# Nanobody variants against archaeal ribonuclease VapC9

Target, ribonuclease VapC9: MKIILDTNALMVPVQFGVDIFSELSSLNFDEYLVPSGVVRELKGIASSGHGLDQNAARVALSIVPRFRIIETVGAVDDAILRLAIEIGAAVFTNDSELLRRLRDCGVNVVYMRQRSYLESIP

Starting nanobody, with each chain numbered sequentially as shown: EVQLVESGGGLVQPGGSLTLSCAASGSTSGIFWMAWYRQAPGKKRELVAGITISGRTNYADSVKGRFTISRDNAKNSVYLQMNSLRAEDTAVYYCAVLKLDNDAKLHWGQGTLVTVSS

All structures and outcomes here are computed predictions, not laboratory measurements.

## 1. W33->V

Does binding get worse or better with W33->V in the binder's CDR1? Worse, the prediction says. Neither version has a reliably modelled position on the target, so contacts cannot explain the cost of losing the large aromatic ring. W33 stays.

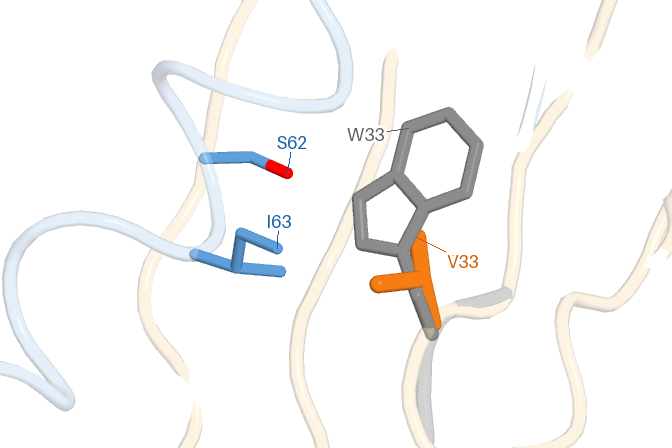
W33->V near target S62 and I63, with the old binder laid onto the new pose, the old side chain gray, the new one orange and target residues blue. Throughout, dashed lines are the polar contacts of just the one model drawn; a bond that most other predictions lack is treated as absent in the text.

## 2. D103->P

With D103->P in CDR3, would the binder hold the target more firmly? Yes, far more firmly, as modelled. The binder now takes a definite position, with P103 grazing target D78 and R101. Proline may help by stiffening the loop, by removing a negative charge near target D78, or both. This becomes the best design so far.

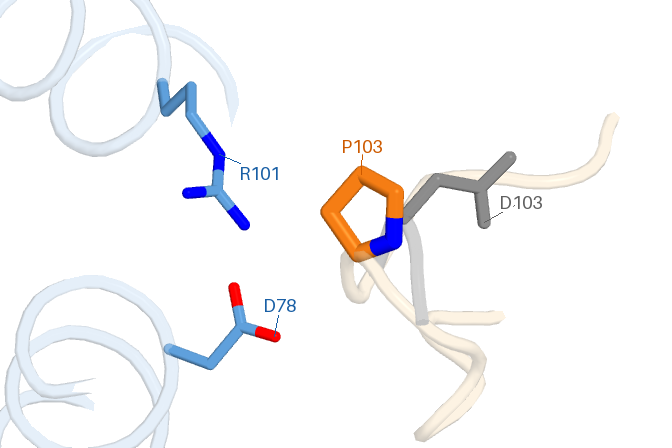
D103->P near target D78 and R101, with the old binder laid onto the new pose.

## 3. R56->P + L106->V

Suppose R56->P + L106->V are present. Is this a poorer binder? Yes, it is predicted to be far poorer. In CDR2, R56 hydrogen-bonds to the backbone of target I85 and E86 and rests against E86 and I87, while L106 in CDR3 meets target C105. The variant has no dependable placement. Proline cannot donate those hydrogen bonds, but this design alone cannot apportion the blame. Neither substitution is kept.

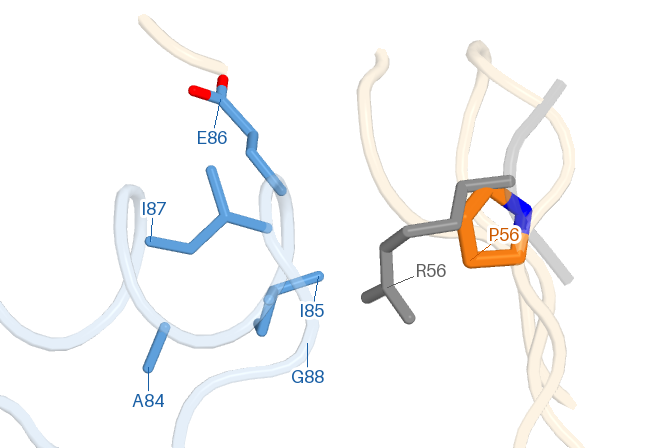
R56->P beside target A84, I85, E86, I87 and G88.

## 4. D101->T

Would D101->T in CDR3 compromise the binder's hold? Yes, the computed hold loosens. Both side chains only brush target D78. Elsewhere, binder F32 gains contact with target E86, while binder L98 loses target C105. The cost may therefore come indirectly, through loop shape. The binder keeps D101.

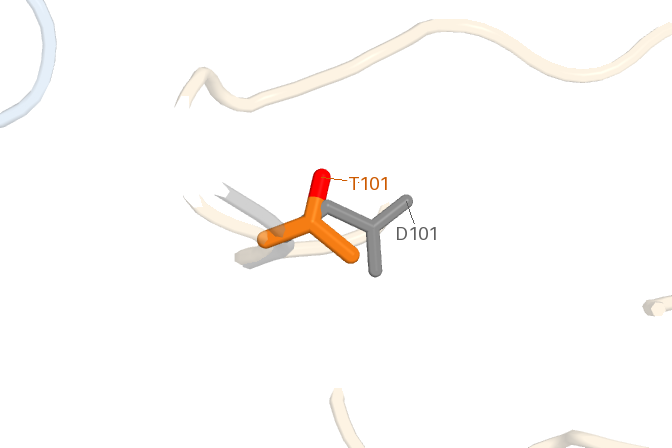
D101->T, with no target residue close enough to be drawn.

## 5. L98->T + N102->L

Does L98->T + N102->L in CDR3 weaken the interaction? Yes, the predicted interaction weakens greatly. Beforehand, L98 lies against target L81 and C105, and N102 skims target D78. Afterwards, no clear binding arrangement emerges. A smaller, polar threonine may suit that hydrophobic patch poorly, though either change could be responsible. Both are dropped.

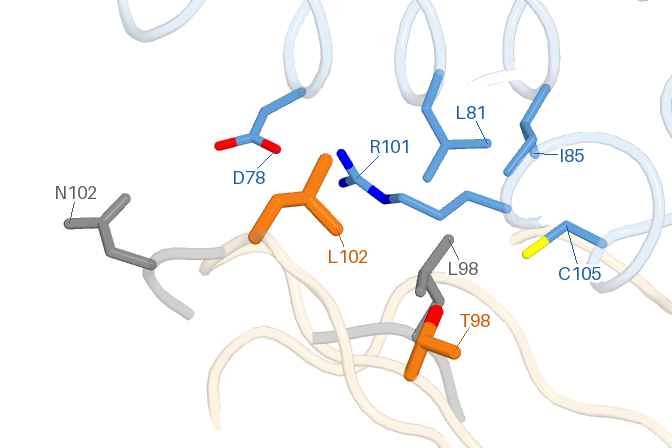
L98->T + N102->L near target D78, L81, I85, R101 and C105.

## 6. L106->V

Would L106->V alone disrupt binding? Yes, modelled binding suffers. The shorter valine no longer reaches target C105. Binder L98 also loses target L81 and C105, and binder A104 loses its backbone hydrogen bond to target D78. New contacts, from binder L47 to target C105 and binder P103 to target D78, apparently do not compensate, so L106 stays. The loss is milder than in design 3, suggesting that R56->P adds harm there.

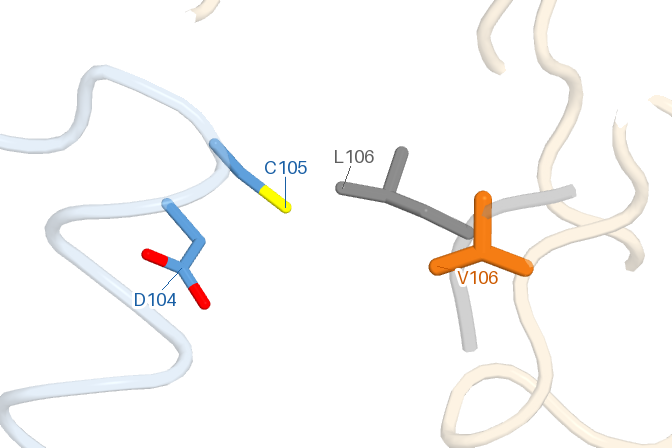
L106->V beside target D104 and C105.

## 7. L106->K

Is binding worse or better with L106->K? Better, by prediction. Leucine's contact with target C105 gives way to a salt bridge between lysine and target D104. As with valine, binder L98 and A104 lose contacts and P103 settles against target D78. The charge pair is thus the likeliest reason that lysine helps where valine hurts. This becomes the best design so far.

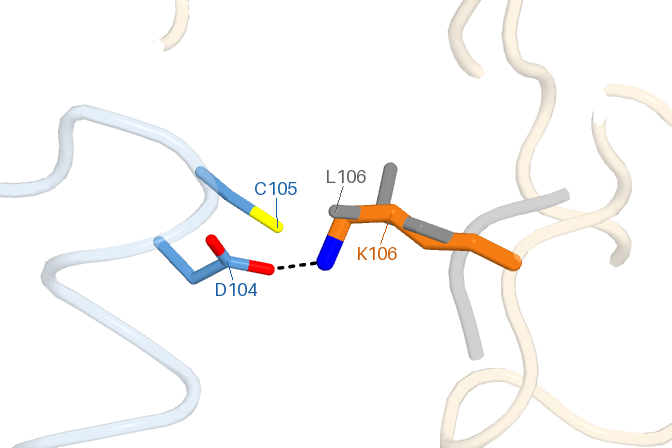
L106->K beside target D104 and C105.

## 8. W33->F

Given W33->F, would the binder grip more firmly? No, the expected grip is less firm. Tryptophan spans target I85 and C105, whereas phenylalanine reaches only I85. An aromatic ring alone seems insufficient, and the breadth of tryptophan probably matters on this hydrophobic surface. W33 stays.

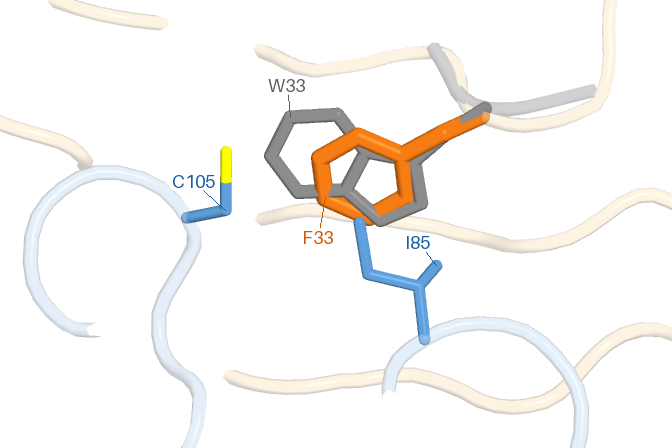
W33->F beside target I85 and C105.

## 9. W33->V

Suppose W33->V is made with P103 and K106 in place. Does the binder become poorer? Yes, far poorer in the prediction. Without tryptophan covering target I85 and C105, the binder has no well-defined position. Valine costs more than phenylalanine, which fits a need for a large nonpolar surface here. W33 is again retained.

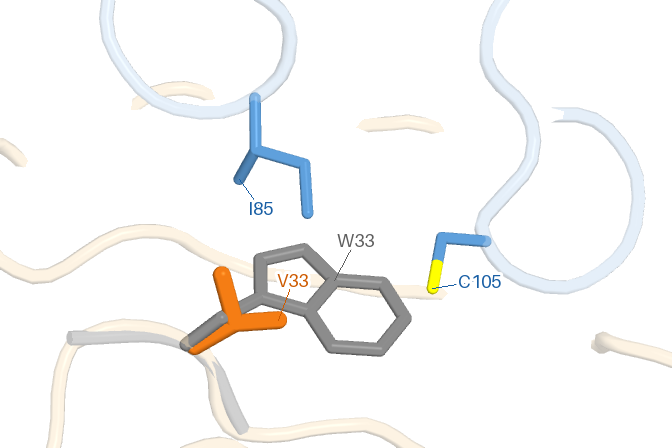
W33->V near target I85 and C105, with the variant laid onto the earlier design's pose.

## 10. F32->W

Would F32->W in CDR1 compromise the hold? Yes, the modelled hold slackens. Phenylalanine sits against target R82 and I85, and tryptophan keeps both while adding E86. The contacts do not explain the loss, but they show that touching more of the target need not help. F32 stays.

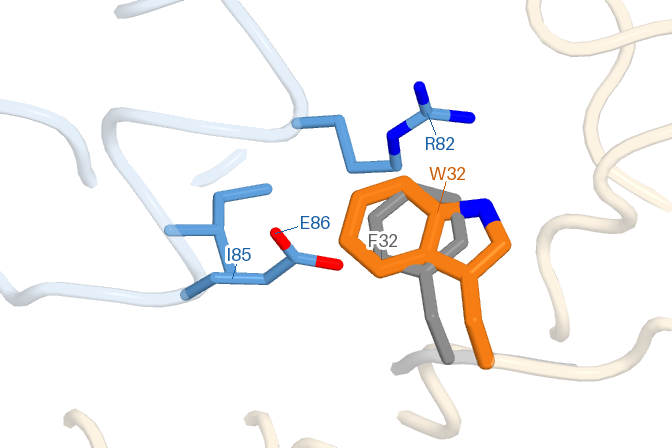
F32->W beside target R82, I85 and E86.

## 11. R56->A + P103->K

Does R56->A + P103->K weaken the interaction? Yes, the computed interaction is much weaker. R56 hydrogen-bonds to the backbone of target I85 and E86 and lies along I87 and G88, while P103 rests on target D78. The variant cannot be placed reliably. Alanine lacks arginine's reach and side-chain donors, and lysine lacks proline's rigidity, so either could contribute. Neither is kept.

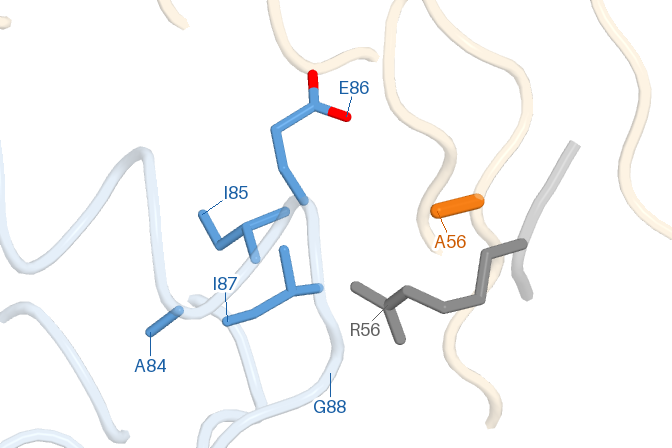
R56->A beside target A84, I85, E86, I87 and G88.

## 12. L98->G + A104->G

Would L98->G + A104->G in CDR3 disrupt binding? Yes, predicted binding is severely disrupted. L98 makes only glancing contact with target I85 and C105, as A104 does with target D78 and R101, yet the variant finds no settled position. Two glycines may leave the loop too flexible. The pair is not carried forward.

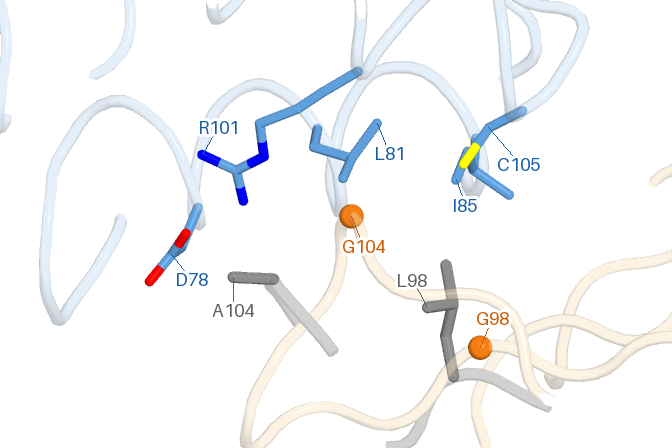
L98->G + A104->G near target D78, L81, I85, R101 and C105.

## 13. K106->A

Does K106->A make binding worse or better? Far worse, as computed. Alanine loses the salt bridge to target D104 and makes no lasting contact of its own. Binder W33 also loses target C105, although binder N58 gains a hydrogen bond to the backbone of target G106. The result supports a long, positive side chain here, and K106 stays.

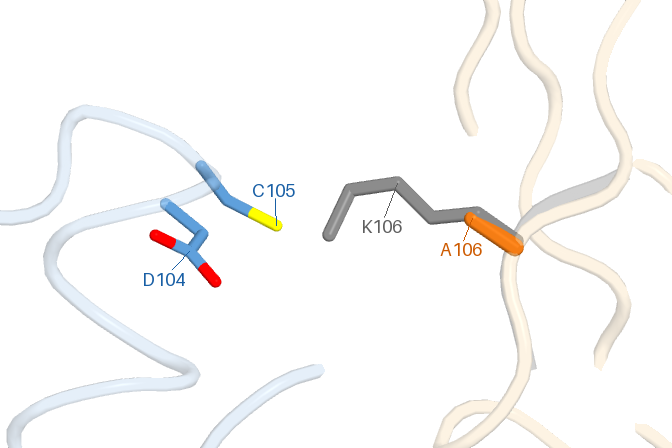
K106->A beside target D104 and C105.

## 14. L100->S + A104->G

With L100->S + A104->G in CDR3, would the binder hold on more firmly? Yes, the predicted hold is firmer. Serine only grazes target R82, where leucine presses against it. Glycine keeps alanine's light contacts with target D78 and R101 and adds one with L81. Binder P103 now also meets target R82, while binder R56 loses its hydrogen bond to target E86. Smaller residues may let the loop fit the target helix better, but neither change is tested alone. This becomes the best design so far.

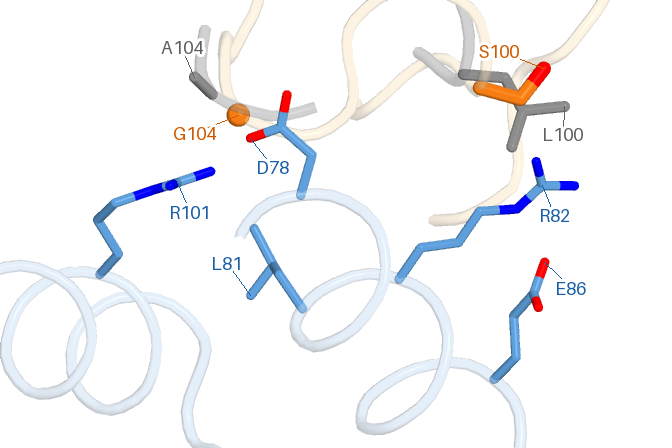
L100->S + A104->G near target D78, L81, R82, E86 and R101.

## 15. N102->R + G104->A

Suppose CDR3 carries N102->R + G104->A. Is the binder poorer? No, it is predicted to be about as good. Arginine loses asparagine's faint contact with target D78, alanine brushes the same residues as glycine, and binder R56 regains its bond to the backbone of target E86. Glycine may be dispensable at binder position 104, though the two changes could offset each other. Neither is kept.

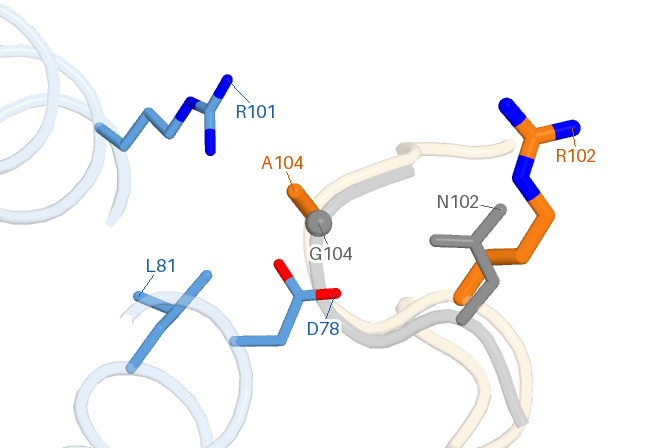
N102->R + G104->A near target D78, L81 and R101.

## 16. R56->Y

Would R56->Y compromise the hold? Yes, the expected hold is far looser. Arginine hydrogen-bonds to the backbone of target I85 and lies along I87 and G88, whereas tyrosine keeps only the G88 contact. Arginine's flexible, positive side chain probably suits the exposed carbonyls at the end of this helix better than a rigid ring does. R56 stays.

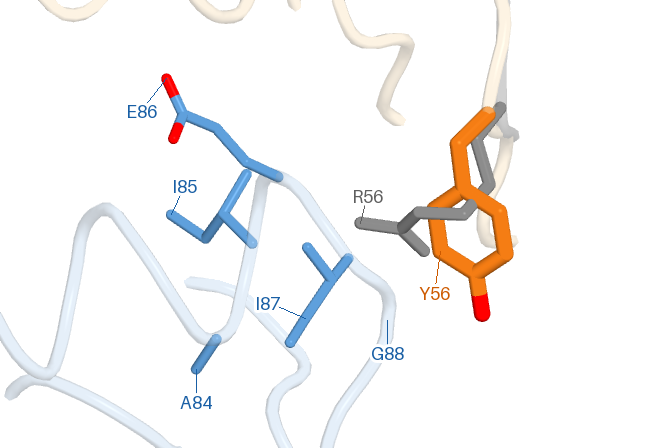
R56->Y beside target A84, I85, E86, I87 and G88.

## 17. L98->W + S100->W

Does L98->W + S100->W weaken the interaction? Yes, the modelled interaction weakens sharply. Light contacts become fuller ones: W98 leans on target I85, and W100 meets target V73 and R82, with a backbone hydrogen bond to R82. Binder P103 adds contact with target L81 and a backbone hydrogen bond to R101. However, binder F32 loses target R82, and binder R56 loses its bond to target I85. The added bulk may displace these more useful contacts. Both substitutions are dropped.

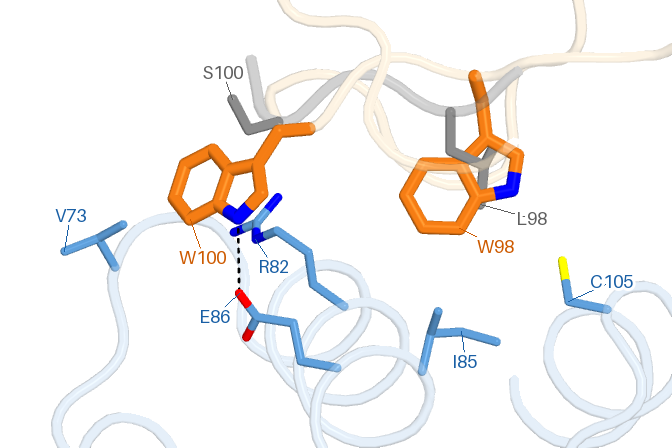
L98->W + S100->W near target V73, R82, I85, E86 and C105.

## 18. P103->I

Would P103->I disrupt binding? No, predicted binding looks undisturbed. Isoleucine keeps proline's contacts with target D78 and R82 and adds L81. This suggests that the gain in design 2 owes more to replacing an acid with a nonpolar residue than to proline's rigidity. With no clear improvement, P103 stays.

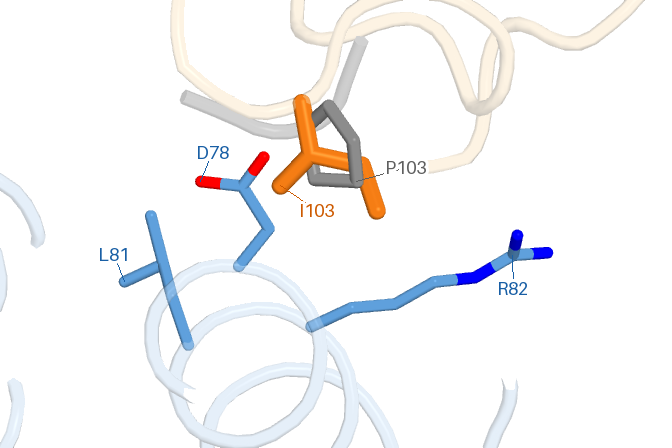
P103->I beside target D78, L81 and R82.

## What this target wants from a binder

Design 14 is the best overall and is predicted to bind far better than the start. It carries L100->S + D103->P + A104->G + L106->K.

Its sequence: EVQLVESGGGLVQPGGSLTLSCAASGSTSGIFWMAWYRQAPGKKRELVAGITISGRTNYADSVKGRFTISRDNAKNSVYLQMNSLRAEDTAVYYCAVLKSDNPGKKHWGQGTLVTVSS

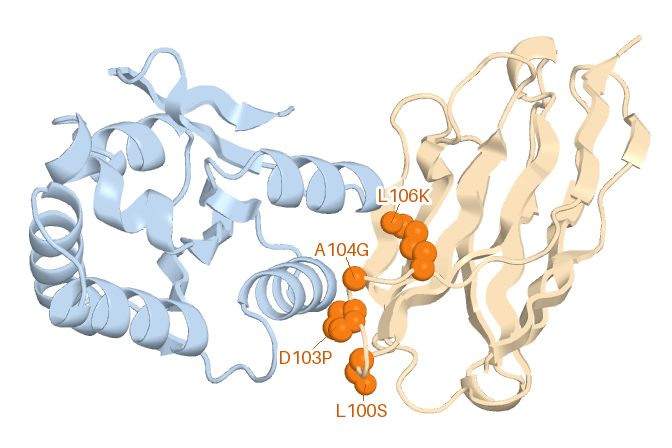
The whole final complex, with the target pale blue, the binder pale orange and the side chains that differ from the start as orange spheres.

The predictions favor nonpolar cover for target I85 and C105. Binder W33 spans both, and smaller residues do worse there. Binder F32 lies against target R82, I85 and E86 and is preferred to tryptophan. Three untested binder residues add support: T52 meets target I85, framework L47 meets target C105, and framework Y37 hydrogen-bonds to the backbone of target D104.

Around this core, the predictions favor arginine at binder position 56 to reach the backbone of target I85, lysine at 106 to pair with target D104, and proline or isoleucine at 103 beside target D78 and R82. The small pair S100 and G104 is also favored, with L98 retained.

They disfavor aspartate at binder position 103, tyrosine at 56 and short nonpolar residues at 106, along with paired glycines at 98 and 104 or paired tryptophans at 98 and 100.